Nanobody variants against the bacterial nucleoid-associated protein CBD38_00230

Target sequence: MADLKNIMAAAQRMQEGIKEAQDKLKQQRVDINVGANAVKLTMQGDYKIENLEIDASARQHPDLTKMIISAVNQGIEKVTDNQKKQILELAKDINMDDVTGGEDSSE

Starting nanobody: QVQLVESGGGLVQSGDSLRLSCTASGRISSNLLLGWYRQAPGKRRELVADIGDEDIPNYADSVKGRFTISRDNTKDTVYLQMNSLKPEDTAVYYCNAFYFGSAEEYWGKGTQVTVSS

The predicted pose of the binder on its target:
């Protein structure tokens, strides 16, 4: 009986930690600059593109599509790297929280 | 690492021609955009011309019809043939390489082109 309560409390803390990490990711931003400022992109931590600017001089560039693809792929790579770091930090926090018994309320 | 080696700058008179060249050395890969930018005293650096793997050149309006960019696909070398030079073409000309896959960008040290009237 005590083991079941401890397991359920640990599961709840893990679920709350995952939600908090997801919220942090949505607040993160990466900025990408391609082709000497020809294409600028801002990507959120959940991969949503917040802003895309194409310099006026680049609007008719024959390789514009390649520049945009490069910016998007670079943003995805940086956001993915940030997610990997967040997962590692979450794993550390869960291990420390095991001894507290889930005292803190969910945020 | 990529290094850009530029040559061909100098002092010429209005109406003359110059040919600039730039070779991207070091790690060679495909899928790149090579080109030339220039910066005159007191002005921002501006695109002059560039050319990608598909060999479709792109020119600034101020040089269209006078300058020709070309690429040697076997050597990752870009050339800028500058004809009918004008005093307003006076600037430091920089070679630029942009790699689409890695999004890496490299600049040369620049070469001075001076056009006297």
């Amino acid at each position: 009986m005590a083991d079941l309560k401890n397991i359920m409390a640990a599961a709840q803390r893990m679920q709350e930690g995952i939600k908090e990490a997801q919220d942090k990711l949505k607040q993160q931003r990466v900025d990408i600059n391609v082709g000497a400022n020809a294409v600028k992109l801002t990507m959120q931590g959940d991969y949503k593109i917040e802003n895309l600017e194409i310099d006026a001089s680049a609007r008719q560039h024959p390789d514009l599509t390649k520049m945009i693809i490069s910016a998007v792929n670079q943003g995805i790579e940086k956001v993915t790297d940030n997610q990997k770091k967040q997962i590692l930090e979450l794993a550390k926090d869960i291990n420390m929280d095991d001894v507290t018994g889930g005292e803190d309320s969910s945020e | 690492q990529v290094q850009l080696v530029e040559s061909g700058g100098g002092l010429v008179q209005s109406g003359d021609s110059l040919r600039l060249s730039c070779t991207a050395s070091g790690r060679i890969s495909s899928n790149l955009l090579l080109g030339w930018y220039r910066q005159a005293p007191g002005k921002r650096r501006e695109l002059v011309a560039d050319i990608g793997d598909e060999d479709i050149p792109n020119y600034a309006d101020s040089v269209k019809g006078r300058f020709t960019i070309s690429r040697d696909n076997t050597k990752d070398t870009v050339y800028l043939q500058m004809n009918s030079l004008k005093p307003e073409d006076t600037a430091v000309y920089y070679c630029n390489a942009f790699y689409f896959g890695s999004a890496e960008e490299y600049w040369g040290k620049g070469t001075q082109v001076t056009v006297s009237s």

The site spans the target's strand residue V34 and adjoining G35 and A36, a loop from Q60 to D63, and a helix bearing K66, M67, S70, N73 and Q74. Numbering runs sequentially along each chain, without an antibody scheme. All structures and outcomes here come from computation, with nothing measured. Changes are always in the binder, and each mutant is built from and compared with the current lead, initially the starting nanobody.

E54S+N58F, both in CDR2, ranks better. Binder E54 sits near the like-charged target D63, whereas serine hydrogen-bonds to it. Phenylalanine keeps the asparagine's contacts with target H61 and P62 while offering a broad nonpolar face. Binder D53 gains a salt bridge to target K66, though some contacts with target H61, D63 and A36 lapse. Relieved repulsion and better packing are both plausible causes. This becomes the current lead.

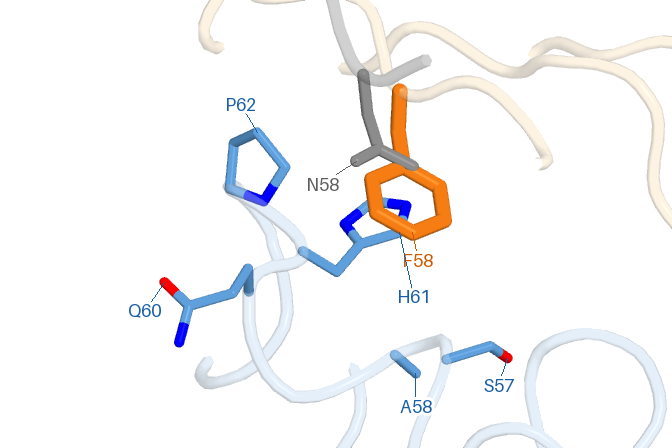
N58F beside target Q60, H61 and P62, with the old side chain gray, the new one orange and target residues blue. Each close-up shows one of several predicted models, with close polar atoms joined by dashes; the description keeps to bonds found in a majority of the models.

N31D, in CDR1, ranks about the same. The asparagine only grazes target K66, while aspartate forms a salt bridge with it, and binder Y37 gains a hydrogen bond to the target G35 backbone. These additions bring no clear benefit, so the current lead stays.

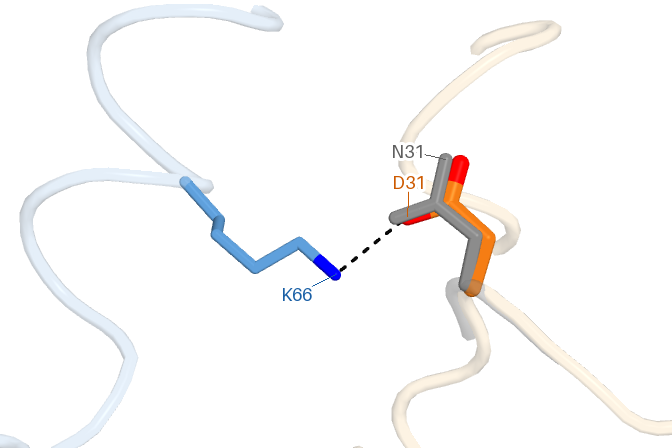
N31D beside target K66.

L33N+I56L+F58M ranks worse and is dropped. In the current lead, binder L33 brushes target H61, D63 and M67, I56 rests on target P62, and F58 covers target H61 and P62. The mutant cannot be placed reliably. Disturbed nonpolar packing around this loop may be responsible.

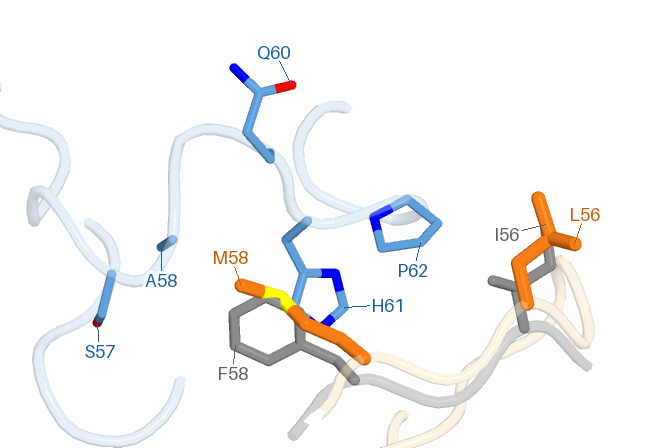
F58M and I56L near target Q60, H61 and P62.

With G52L+F58T, the modelled interface deteriorates sharply, leaving no dependable pose. Leucine adds bulk where glycine skims target D63, and threonine removes the ring lying against target H61 and P62. Either could be costly, and neither is kept.

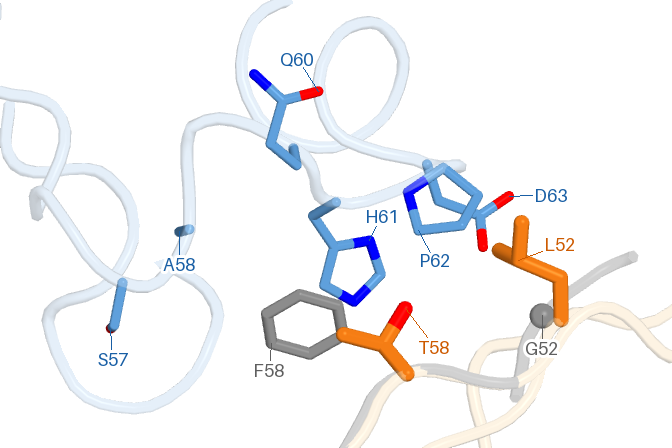
F58T and G52L near target H61, P62 and D63, overlaid on the earlier design's pose.

F98R+F100I, in CDR3, is a much poorer predicted binder. Binder F98 lies against target V34 and S70, while F100 meets target K66 and M67 and hydrogen-bonds to S70 through its backbone. The mutant's placement is uncertain, but putting charge beside valine and shrinking the contact with methionine could both harm this greasy patch.

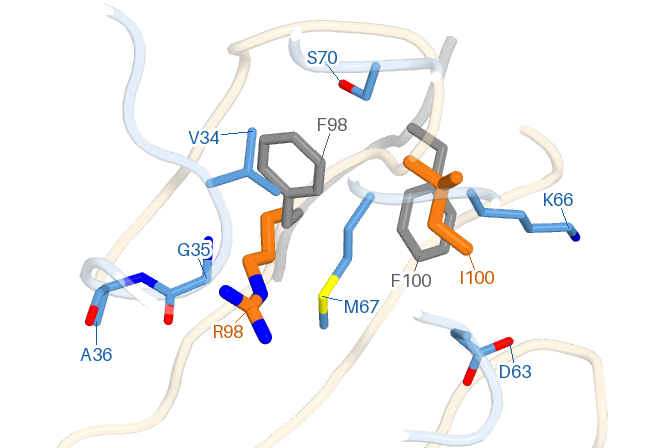
F100I and F98R near target V34, K66, M67 and S70, overlaid on the earlier design's pose.

I56P+A103R ranks far lower. Binder I56 touches target P62, and A103 in CDR3 sits against target Q74. Proline constrains the backbone and arginine needs much more room than alanine, though without a credible pose neither explanation can be checked.

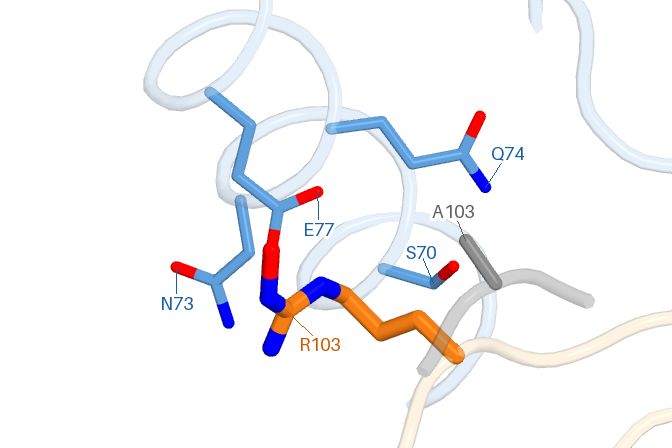
A103R near target S70, N73, Q74 and E77.

S54A+F58I+F100P is predicted to weaken binding greatly. It removes the hydroxyl that bonds to target D63, the ring over target H61 and P62, and the ring against target K66 and M67. No convincing arrangement emerges, and the blame cannot be divided.

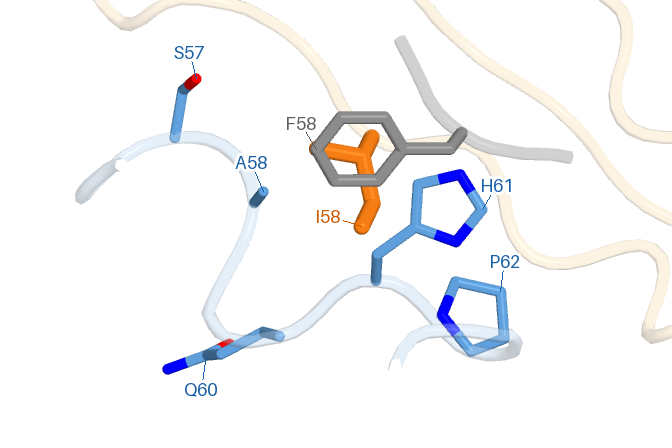
F58I near target Q60, H61 and P62.

A103S leaves the ranking essentially unchanged. Serine retains the alanine's contact with target Q74 and adds hydrogen bonds to target S70 and Q74. A small polar residue appears to fit, but the current lead remains E54S+N58F.

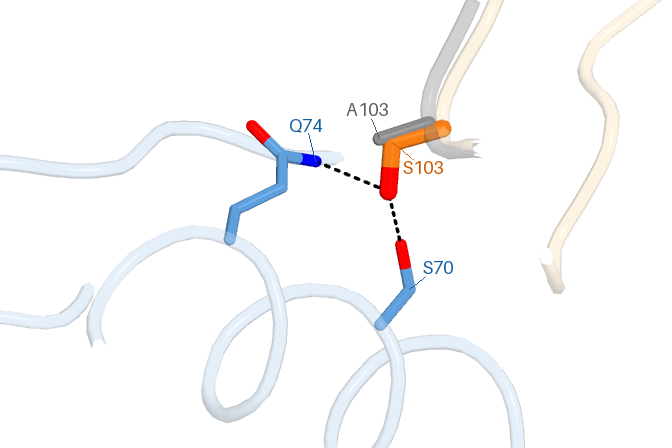
A103S beside target S70 and Q74.

With N31D+F98M+A103S, the modelled interface improves. The pose shifts, and binder D31 now lies against target K66 and forms a salt bridge with it. Flexible M98 keeps the phenylalanine's contact with target V34 and trades S70 for M67. Binder S103 touches target S70, hydrogen-bonds to N73 and uses its backbone to bond to Q74.

Elsewhere, binder L33 returns to target H61, and framework Y37 and R45 meet target G35 and A36, respectively. The binder's D53 salt bridge, S54 hydrogen bond and I56 contact disappear. Since N31D and A103S are each neutral alone, the gain may come from F98M or from the combination. All three pass into the current lead.

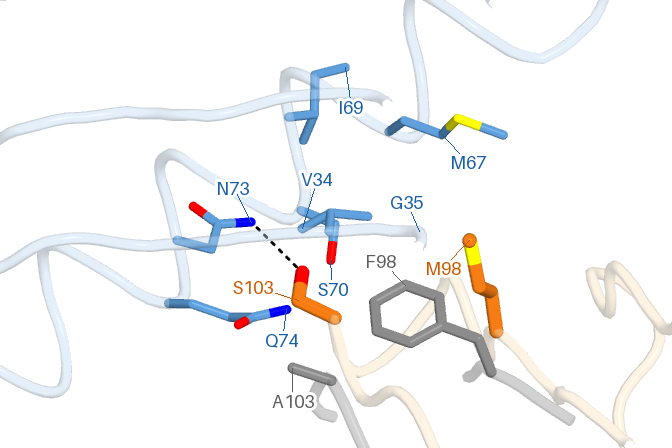
A103S and F98M among target V34, M67, S70, N73 and Q74.

L33N+D50L ranks far worse and yields no trustworthy pose. Both original residues touch target H61, and D50 in CDR2 also hydrogen-bonds to it. The histidine probably suits a nonpolar neighbor at 33 and an acceptor at 50, an arrangement this mutant reverses.

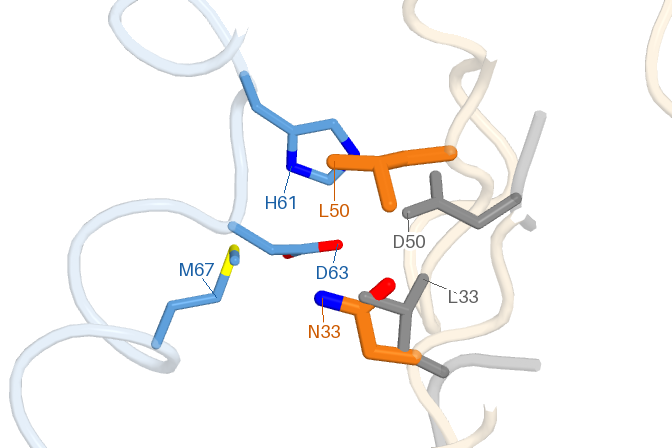
D50L and L33N near target H61, D63 and M67.

L33I+E104P is also a far poorer predicted binder. The pose moves, with isoleucine meeting target D63 where leucine meets H61. Position 104 goes from grazing target S70 to grazing Q74. Binder D53 and I56 recover their contacts, but D31 loses target K66 and F100 loses target D63. Either the branched isoleucine or the rigid proline could drive this rearrangement.

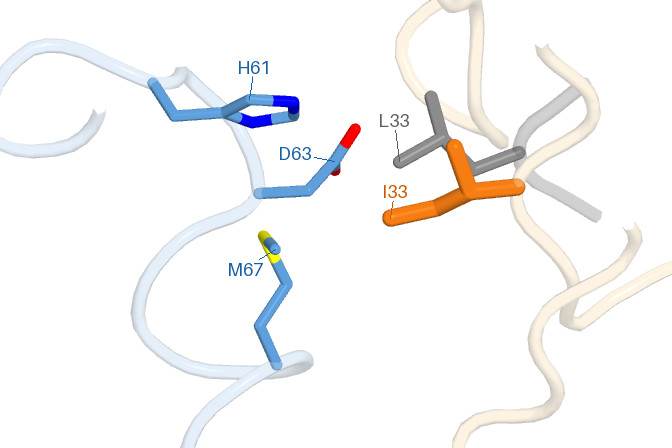
L33I near target H61, D63 and M67.

G52S ranks higher and joins the current lead. Glycine has no steady target contact here, and serine only brushes target D63, while binder I56 regains target P62. Serine may steady CDR2, an indirect effect that the contacts alone cannot establish.

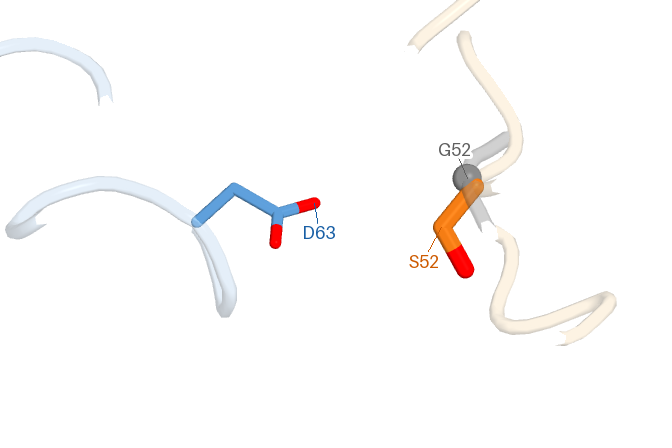
G52S beside target D63.

For L33K+D50H+F58S, predicted binding weakens severely. All three original residues touch target H61, with F58 also reaching target Q60 and P62. Swapping leucine for a charge, replacing the hydrogen-bonding acid and removing the ring plausibly dismantles the histidine's surroundings. The mutant's position is unresolved.

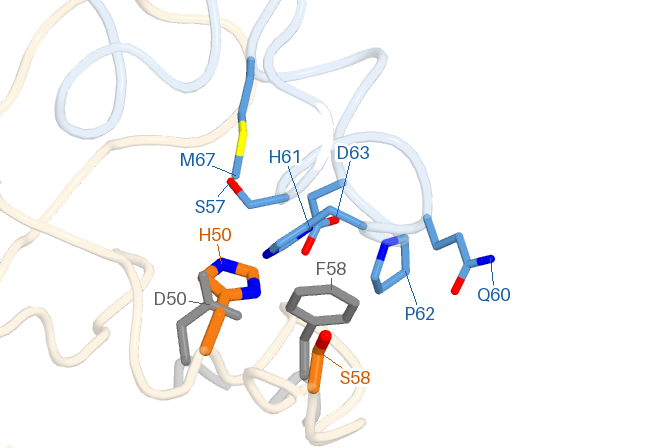
F58S and D50H near target Q60, H61 and P62, overlaid on the earlier design's pose.

L33V+S52A+F100Y ranks much lower, again without a reliable pose. It shortens the side chain against target H61, removes the hydroxyl near target D63, and adds one to the ring against target D63, K66 and M67. Their separate effects are not visible here.

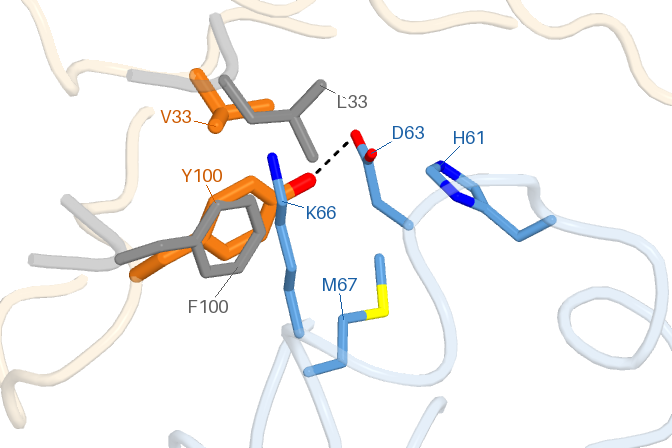
F100Y and L33V near target H61, D63, K66 and M67.

D55G+M98L ranks worse and is set aside. Position 55 makes no steady target contact in either form. Methionine at 98 nestles against target V34 and M67, whereas leucine only skims those residues and S70, although binder W107 gains target G35. Leucine may fit less well, but glycine could also loosen CDR2.

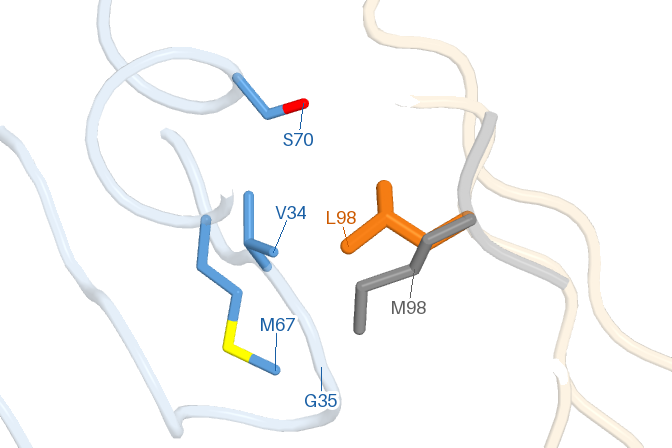
M98L near target V34, M67 and S70.

F100Y alone makes the modelled interface far worse. Phenylalanine touches target D63, K66 and M67, while tyrosine keeps only K66. Binder D31 loses its packing and salt bridge with target K66, and binder S103 loses target S70 while gaining a hydrogen bond to E77. The added hydroxyl seems to be poorly accommodated, and this change could by itself account for the poor showing of L33V+S52A+F100Y.

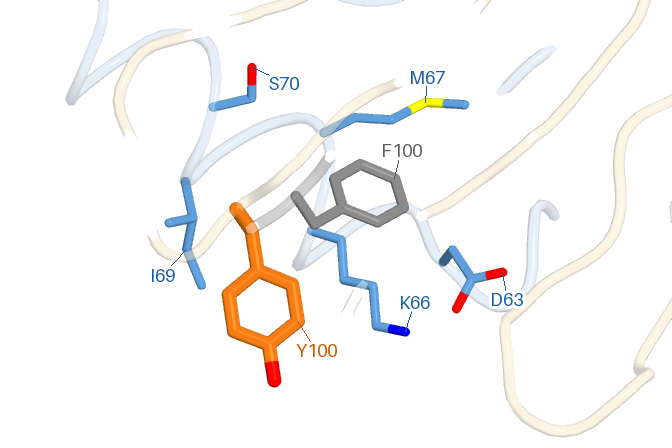
F100Y near target D63, K66, M67 and S70.

F58L+F100Y+S103K ranks far below the current lead and cannot be positioned with confidence. Alongside the unfavorable tyrosine, it removes the ring on target Q60, H61 and P62 and puts a long cation where serine bonds to target N73 and Q74. With F100Y present, little can be concluded about the other changes.

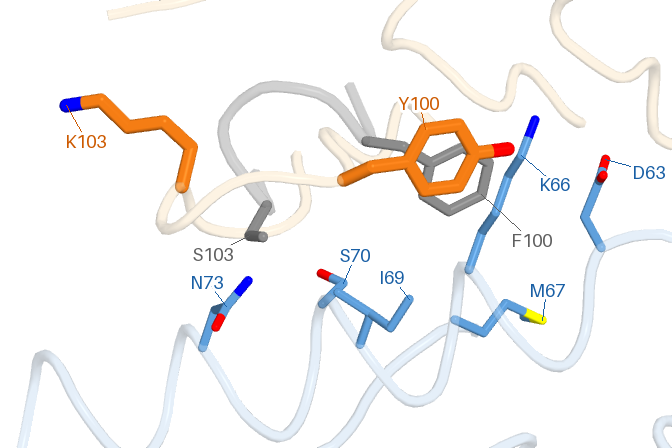
F100Y and S103K near target K66, M67, S70 and N73.

F58Y makes no appreciable difference to the ranking and is not adopted. Tyrosine preserves the contacts with target Q60, H61 and P62 and adds a hydrogen bond to the target S57 backbone. Unlike position 100, this position accepts the hydroxyl, suggesting that the ring is what counts.

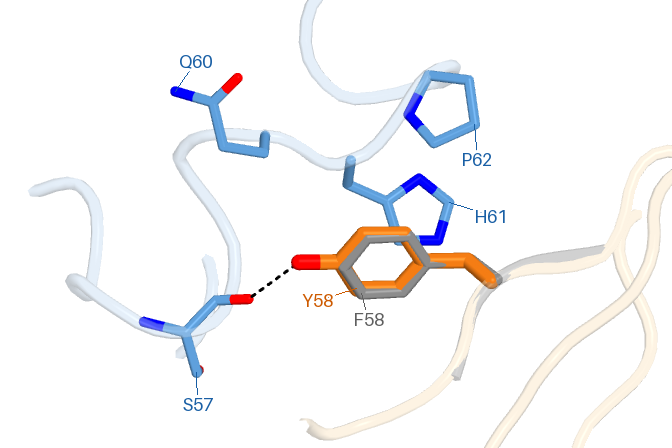
F58Y beside target S57, Q60, H61 and P62.

L33W+D50H+S103R is predicted to bind much more weakly, with no settled pose. Tryptophan and histidine replace the leucine and hydrogen-bonding aspartate at target H61, and arginine replaces the serine beside target S70, N73 and Q74. Crowding at either patch is a possible cause.

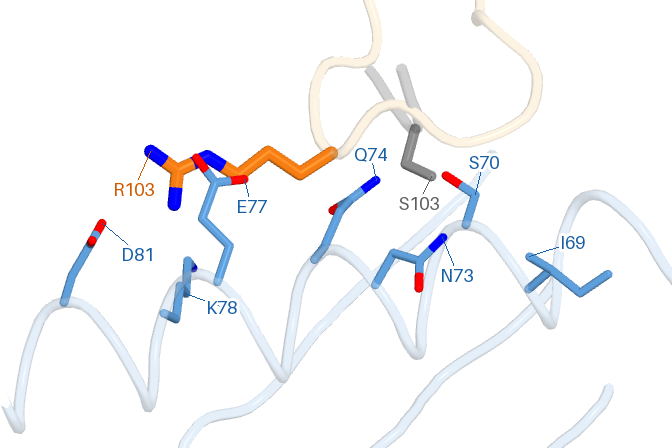
S103R near target S70, N73, Q74 and E77, overlaid on the earlier design's pose.

The best design overall carries N31D+G52S+E54S+N58F+F98M+A103S. It ranks far better than the start, and its predicted interface is moderately confident.

Final nanobody: QVQLVESGGGLVQSGDSLRLSCTASGRISSDLLLGWYRQAPGKRRELVADISDSDIPFYADSVKGRFTISRDNTKDTVYLQMNSLKPEDTAVYYCNAMYFGSSEEYWGKGTQVTVSS

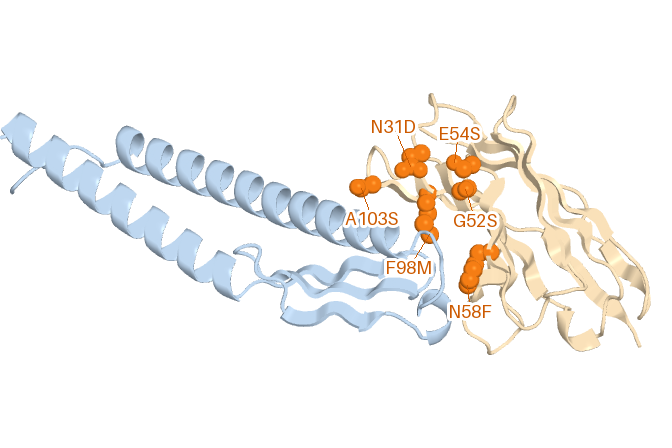
The whole final complex, with the target pale blue, the binder pale orange and side chains that differ from the start as orange spheres.

The predictions favor a binder that surrounds the target's H61 and P62 with leucine at 33, a hydrogen-bonding aspartate at 50, isoleucine at 56 and phenylalanine or tyrosine at 58. Near target D63, they favor small, uncharged serines at 52 and 54. The target's V34 and M67 suit nonpolar partners, with methionine at 98 meeting both and phenylalanine at 100 meeting M67. Aspartate at 31 complements target K66, and serine at 103 suits target N73 and Q74, though neither helps alone. Binder Y37, R45, E105 and W107 complete the interface at target G35 and A36.

The clearest change to avoid is tyrosine at 100. Replacing L33 or D50, losing the ring at 58, placing long cations at 98 or 103, and introducing prolines also accompany poorer predictions, but only within combined changes, so those cautions are less certain.